Engineer: The target is a helix-turn-helix transcriptional regulator from Weissella confusa: MGLRELRKARRLTQRQVADRLGIPQNTLSRYESGKRNAVDFAHVYKLSKFYNVAPGEINPKYSDLEGK

The starting antibody Fv is: VH: QVQLQESGPGLVKPSETLSLTCTVSGGSISSGFVIWGWIRQPPGKGLEWIGSIIGGRFTLYNPSLKSRVTISVDTSKNQFSLKMNSMTAADTAVYYCARIQILIDEPDPDHTSYSLDYWGQGTLVTVSS VL: QSALTQPPSVSGAPGQRVAISCTGSSAFIGSGFISHWYQQLPRTAPKLLIYGNENRPSGVPDRFSGSQSGTSASLVITGLQPEDEADYFCQSWNYDIVEFVFGTGTKVTVL

How does it sit?

Analyst: The structures and binding effects here are model predictions, so experiments might show something different. Numbering is sequential along each chain. Heavy-chain I35, I54 and L60 and light-chain W93 and F100 surround target F41, while heavy-chain F33, I54 and F58 cover target Y45 on the same helix. In CDR-H3, heavy-chain Y114 hydrogen-bonds to the backbone of target A42, and heavy-chain D110 engages target T27 and R30.

Engineer: Is binding impaired by heavy-chain T59Y+D110Q+Y114I with light-chain D96Q?

Analyst: Yes, it is predicted to be impaired. No reliable pose emerges, but glutamine cannot keep heavy-chain D110's salt bridge to target R30, and isoleucine lacks the tyrosine hydroxyl for bonding to target A42. Either loss could contribute.

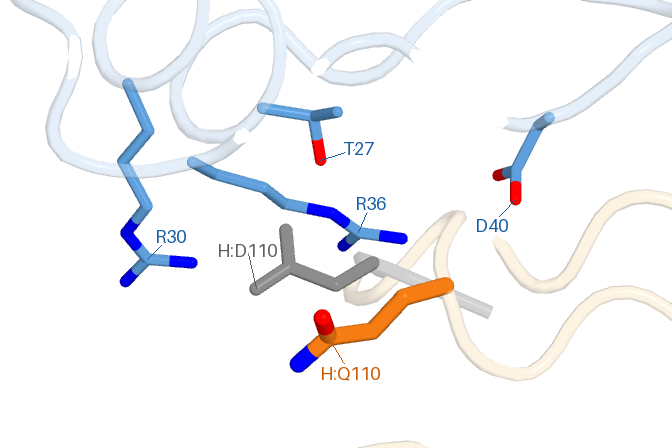
Heavy-chain D110Q overlaid on the parent pose near target T27 and R30, with the old side chain gray, the new orange and target residues blue. Here and below, any dashes link polar atoms that lie close in one sampled model; the text counts only contacts that most of the models share.

Engineer: Does heavy-chain F58W+Y114I push affinity up or down?

Analyst: Down, the predictions say. Heavy-chain F58 lies against target Y45, S48 and P55, where tryptophan may be too bulky. Both mutants so far share heavy-chain Y114I, but neither isolates it or gives a dependable structure.

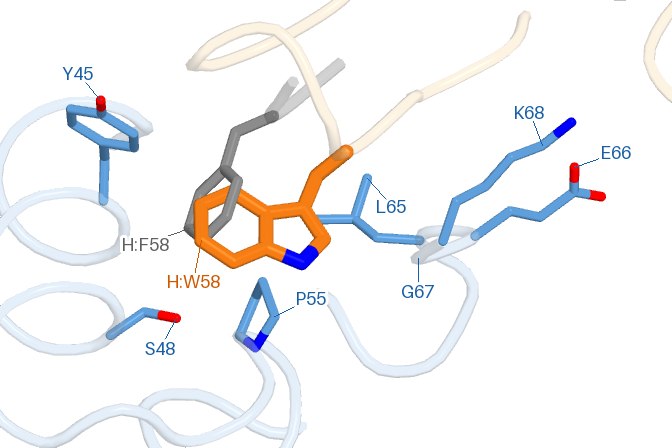
Heavy-chain F58W beside target Y45, S48 and P55.

Engineer: Would heavy-chain G32N+I54Q+T112L make a stronger or weaker binder?

Analyst: Weaker, as modelled, with its placement uncertain. Glutamine puts a polar group where isoleucine meets target F41 and Y45, and leucine puts a greasy one beside target D40. Both are plausible mismatches.

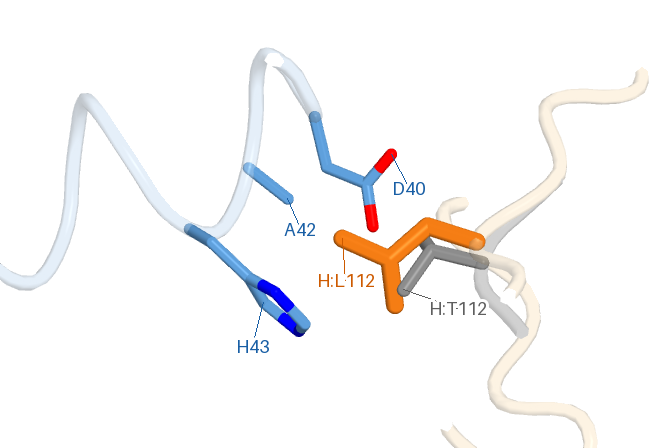
Heavy-chain T112L overlaid on the parent pose near target D40, A42 and H43.

Engineer: Is heavy-chain D110G+T112P with light-chain I97S a gain or a loss?

Analyst: A predicted gain, and it becomes the parent sequence. Where threonine rests on target D40, proline also reaches A42 and H43. Glycine gives up the bonds to target T27 and R30, so those are dispensable here. Together they may reshape CDR-H3 favorably. Light-chain position 97 makes no lasting contact either way.

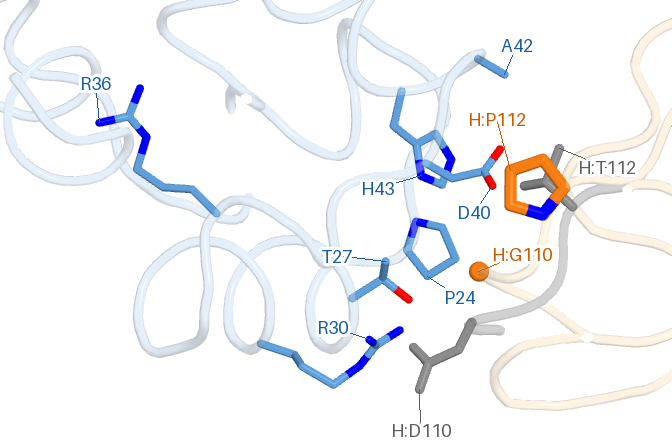
Heavy-chain D110G+T112P with target T27, R30, D40, A42 and H43.

Engineer: Does heavy-chain G32S+H111Y improve on that parent sequence?

Analyst: No, it is a computed regression. Neither original residue consistently touches the target, and the mutant has no trustworthy pose, so contacts do not explain it.

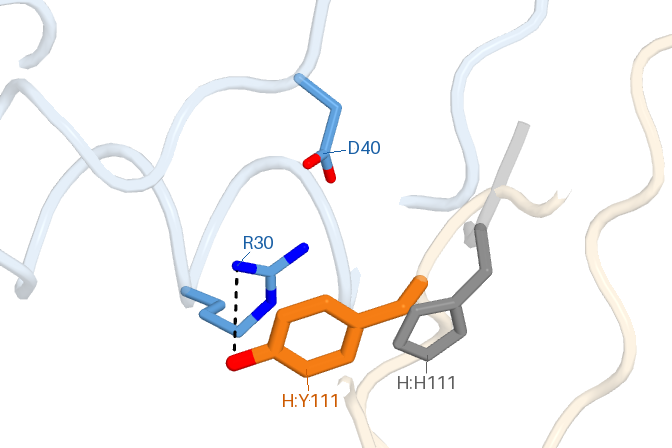
Heavy-chain H111Y near target R30 and D40.

Engineer: Explain what heavy-chain F58S+L60E does to binding.

Analyst: It is expected to impair binding. The original pair covers target F41, Y45, P55, Y62 and L65. The new arrangement is unclear, but a small polar serine and a charged glutamate probably suit that hydrophobic surface poorly.

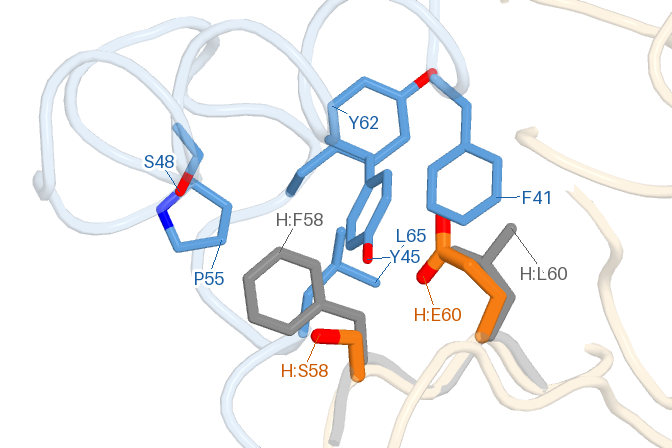
Heavy-chain F58S+L60E overlaid on the parent pose near target F41, Y45 and Y62.

Engineer: Is binding impaired by heavy-chain I54R+I104T?

Analyst: Yes, severely, in the prediction. Arginine would bring a long, charged side chain against target F41 and Y45, while threonine shrinks a residue that grazes target H43 and K46. Without a reliable pose, a buried charge is only a possible cause.

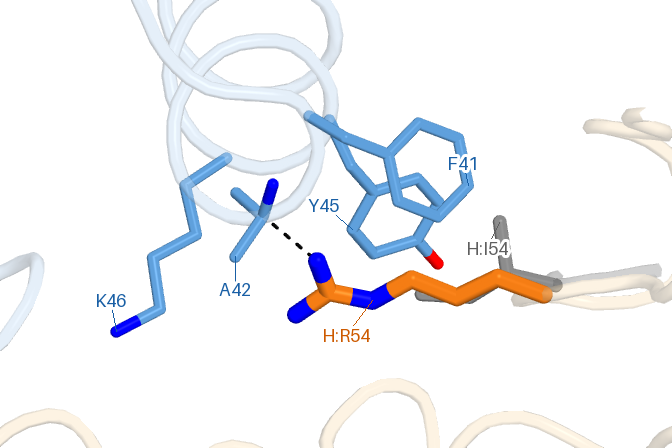
Heavy-chain I54R beside target F41 and Y45.

Engineer: Which way does heavy-chain I35L+R57E+E106V+P109G push affinity?

Analyst: Sharply up, as computed, making this the parent sequence. Heavy-chain position 57 trades a backbone hydrogen bond with target G67 for a salt bridge to K49. Leucine keeps the contact with target F41, and valine and glycine only brush the target. Heavy-chain F58 also gains target K49 and E66, and heavy-chain I104 gains target H43. The charge reversal is an attractive explanation, though it is not isolated.

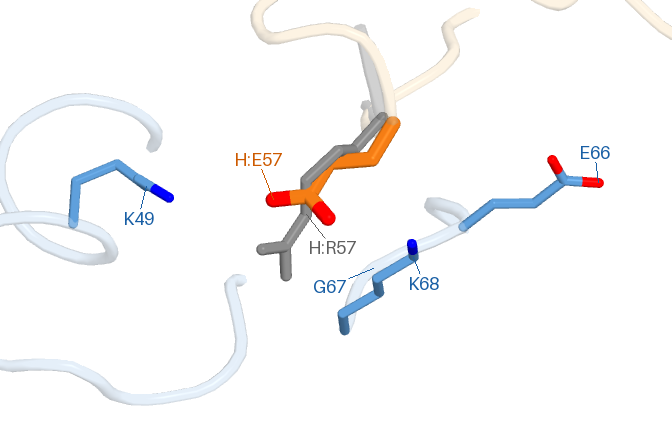
Heavy-chain R57E near target K49 and G67.

Engineer: With heavy-chain I54V+I102L, would you call the binder stronger or weaker?

Analyst: Much weaker, by prediction. Valine still meets target F41 and Y45, and leucine remains marginal. Elsewhere, heavy-chain F33 loses target A42, and heavy-chain F58 shifts from target K49 and E66 toward F41 and S48. Small shape changes may unsettle the neighbors, though the contacts hardly explain so large a drop.

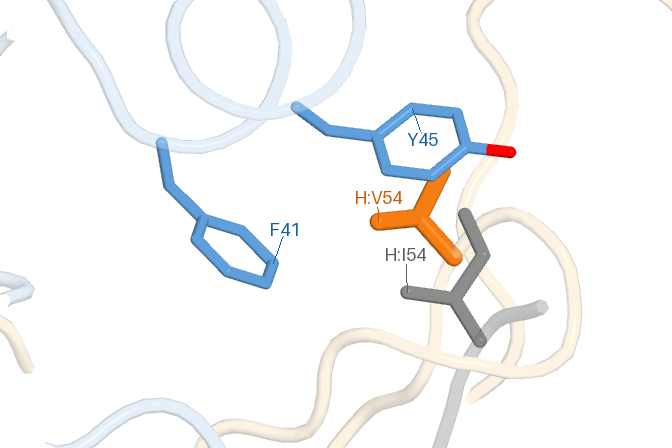
Heavy-chain I54V against target F41 and Y45.

Engineer: In your view, is heavy-chain I54H+F58I+Y61N with light-chain D96S a gain or a loss?

Analyst: A large predicted loss. Histidine hydrogen-bonds to target Y45 but leaves F41. The new isoleucine reaches target F41 and Y45, yet lacks phenylalanine's spread over K49, P55, E66 and G67. A backbone bond to target K61 merely moves from light-chain Y95 to S96. Lost packing may outweigh the new hydrogen bond.

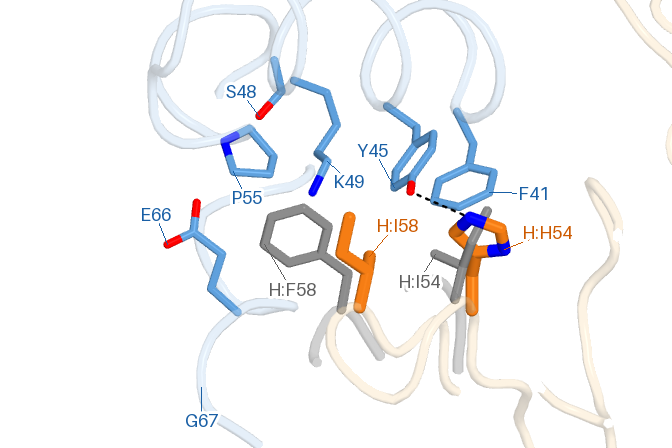
Heavy-chain I54H+F58I with target F41, Y45, K49 and P55.

Engineer: Does heavy-chain D108L+H111Y with light-chain I29A represent an improvement?

Analyst: No, a steep regression in modelled binding. In the parent sequence, heavy-chain D108 hydrogen-bonds to target T27 and pairs with R30; leucine holds neither. Tyrosine swaps histidine's bonds to target R36 and D40 for one to R30, and heavy-chain F33 comes off the helix. The light-chain position makes no steady contact. This basic patch seems to favor an acid.

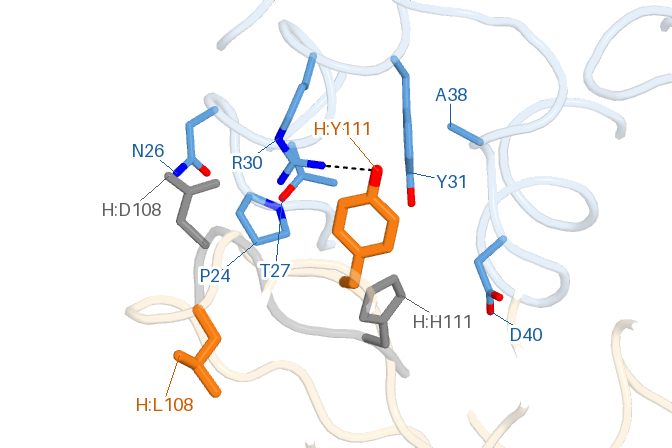
Heavy-chain D108L+H111Y near target T27, R30 and D40.

Engineer: What does heavy-chain I54Y+G55R+D108N with light-chain D96M do?

Analyst: It greatly impairs predicted binding, and no convincing pose is found. Asparagine removes the charge that pairs with target R30, tyrosine may crowd target F41 and Y45, and arginine may be repelled by target K49. Their effects cannot be separated.

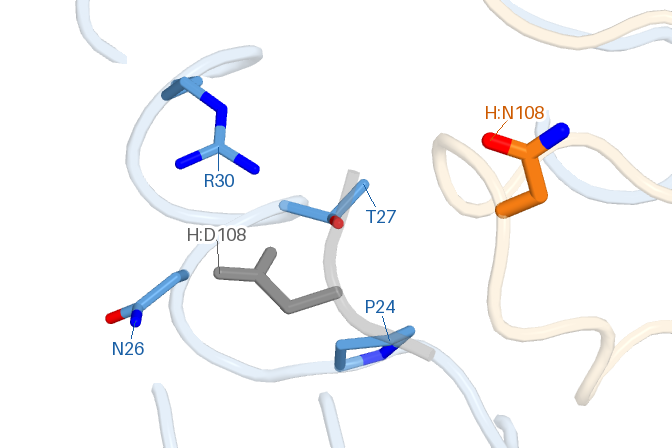
Heavy-chain D108N overlaid on the parent pose near target N26, T27 and R30.

Engineer: Is binding impaired by heavy-chain G55V+F58T?

Analyst: Yes, heavily, according to the model. Valine makes no lasting contact, and threonine touches target F41 and L65 instead of the broad surface around Y45, K49 and P55. Losing the aromatic ring is a likely cost.

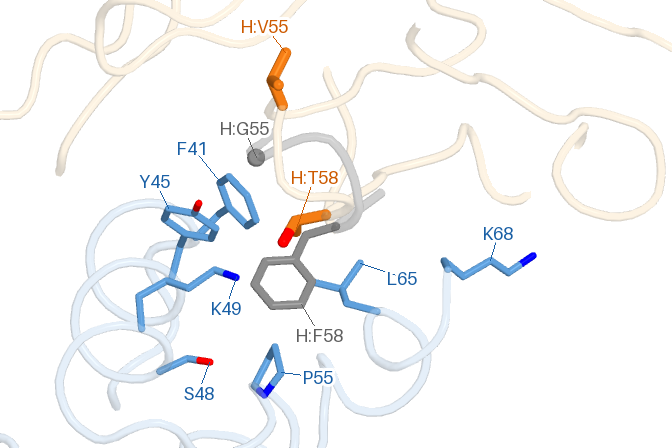
Heavy-chain G55V+F58T with target F41, Y45, K49 and L65.

Engineer: Does heavy-chain G55D with light-chain S35A move affinity up or down?

Analyst: Up, in the prediction, and both replacements enter the parent sequence. Glycine only grazes target Y45, whereas aspartate rests against it, hydrogen-bonds to it and forms a salt bridge with K49. That probably outweighs the packing that heavy-chain L35 and light-chain W93 lose on target F41, and heavy-chain L60 on target L65. The light-chain alanine has no steady target contact, but could act indirectly.

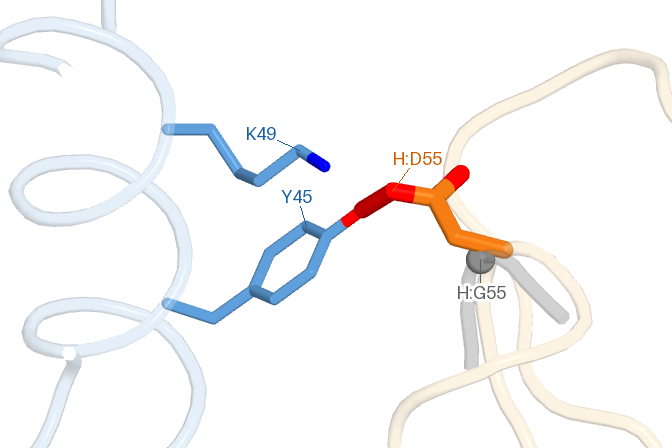
Heavy-chain G55D beside target Y45 and K49.

Engineer: Would heavy-chain F58L+L60V+P107I leave the binder stronger or weaker?

Analyst: Far weaker, as computed. Leucine keeps target Y45 and L65 and adds F41, but drops K49, P55 and E66. Valine retains target F41, and the new isoleucine finds no steady partner. Heavy-chain I104 also loses target A42, H43 and K46, so both loops may contribute.

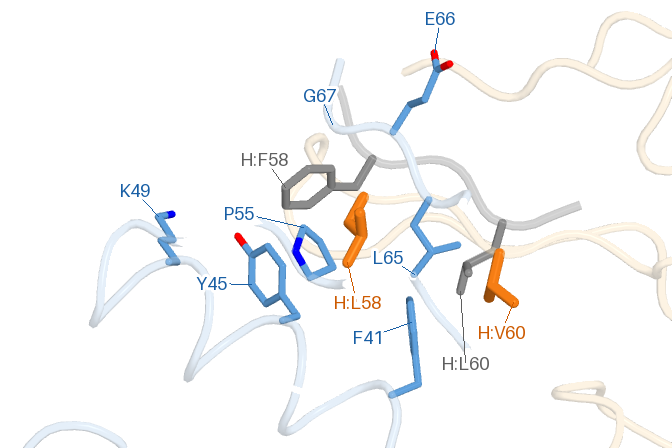
Heavy-chain F58L+L60V with target F41, Y45, K49 and P55.

Engineer: Is heavy-chain I54G+T59Y+P107S with light-chain Y95R a gain or a loss?

Analyst: A major loss is predicted. Glycine removes the packing against target F41 and Y45, and heavy-chain E57 loses its bridge to target K49. Tyrosine picks up target E66 and G67, while arginine pairs with target D40 but sits near the like-charged R36. The additions apparently cannot make up for the damage at the center.

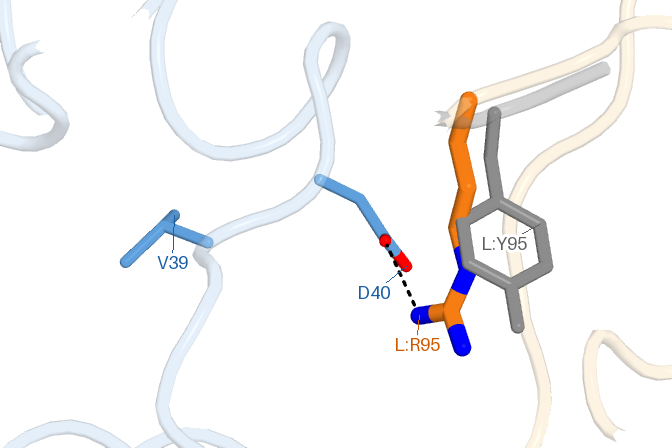
Light-chain Y95R near target V39 and D40.

Engineer: Is heavy-chain Y61F+G109N+P112K an improvement?

Analyst: No, expected binding falls a long way. Proline fits against target D40, A42 and H43, and a flexible lysine may sacrifice that fit despite the nearby acid. Replacing glycine could also strain the loop, but the mutant's pose is unresolved.

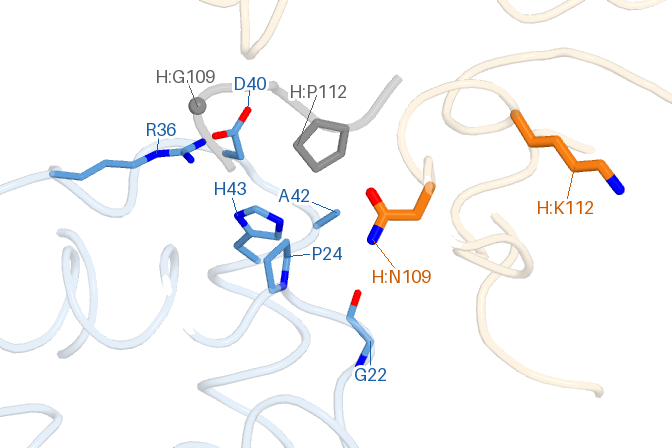
Heavy-chain G109N+P112K overlaid on the parent pose near target R36, D40 and H43.

Engineer: Explain the effect of heavy-chain T59Q+L60I+I104L+D108W.

Analyst: It strongly impairs modelled binding. Tryptophan forfeits aspartate's hydrogen bond to target T27 and salt bridges to R30 and R36. Leucine only skims target A42, H43 and K46, and heavy-chain H111 loses target D40. The other two positions keep their contacts, which points toward CDR-H3.

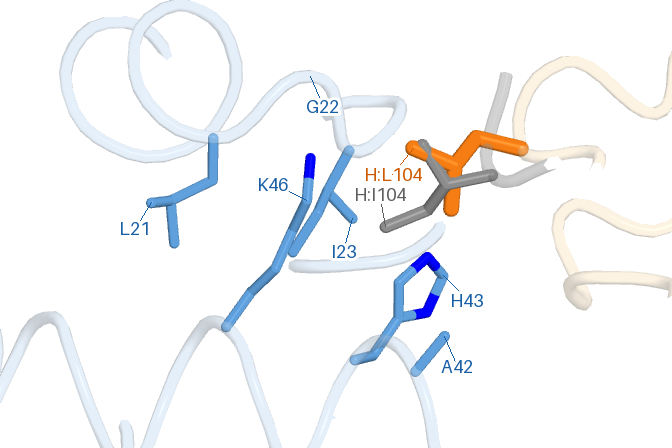
Heavy-chain I104L beside target A42, H43 and K46.

Engineer: Which design comes out best overall?

Analyst: The one carrying heavy-chain I35L+G55D+R57E+E106V+P109G+D110G+T112P and light-chain S35A+I97S: VH: QVQLQESGPGLVKPSETLSLTCTVSGGSISSGFVLWGWIRQPPGKGLEWIGSIIDGEFTLYNPSLKSRVTISVDTSKNQFSLKMNSMTAADTAVYYCARIQILIDVPDGGHPSYSLDYWGQGTLVTVSS VL: QSALTQPPSVSGAPGQRVAISCTGSSAFIGSGFIAHWYQQLPRTAPKLLIYGNENRPSGVPDRFSGSQSGTSASLVITGLQPEDEADYFCQSWNYDSVEFVFGTGTKVTVL

It is predicted to bind far better than the start, with moderate confidence in its interface.

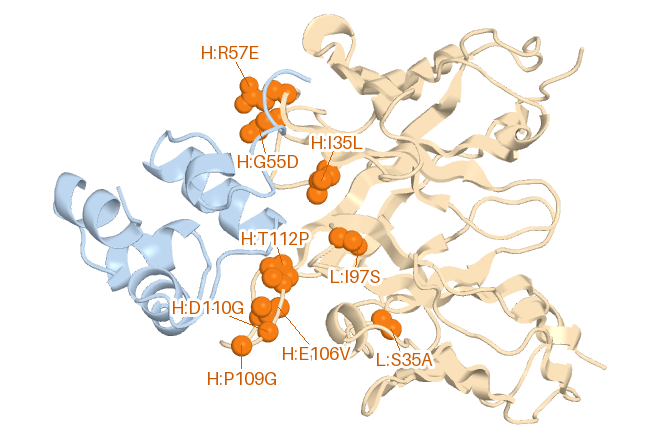
The final complex, with the target pale blue, the binder pale orange and side chains that differ from the start as orange spheres.

Engineer: What does this target want from a binder?

Analyst: The predictions favor closely fitted hydrophobic cover over target F41 and Y45, from heavy-chain F33, I54, F58 and L60. Around it they favor acids facing basic residues: heavy-chain D55 and E57 at target K49, and heavy-chain D108 at target R30 and R36. Heavy-chain I104, P112 and Y114 supply a branched side chain, a rigid turn and a hydrogen-bonding ring around target A42.

They disfavor resizing or adding polarity at heavy-chain I54 and F58, removing the acid at heavy-chain D108, and replacing those three residues around target A42. Every mutant combines replacements, so these preferences for individual positions remain inferences.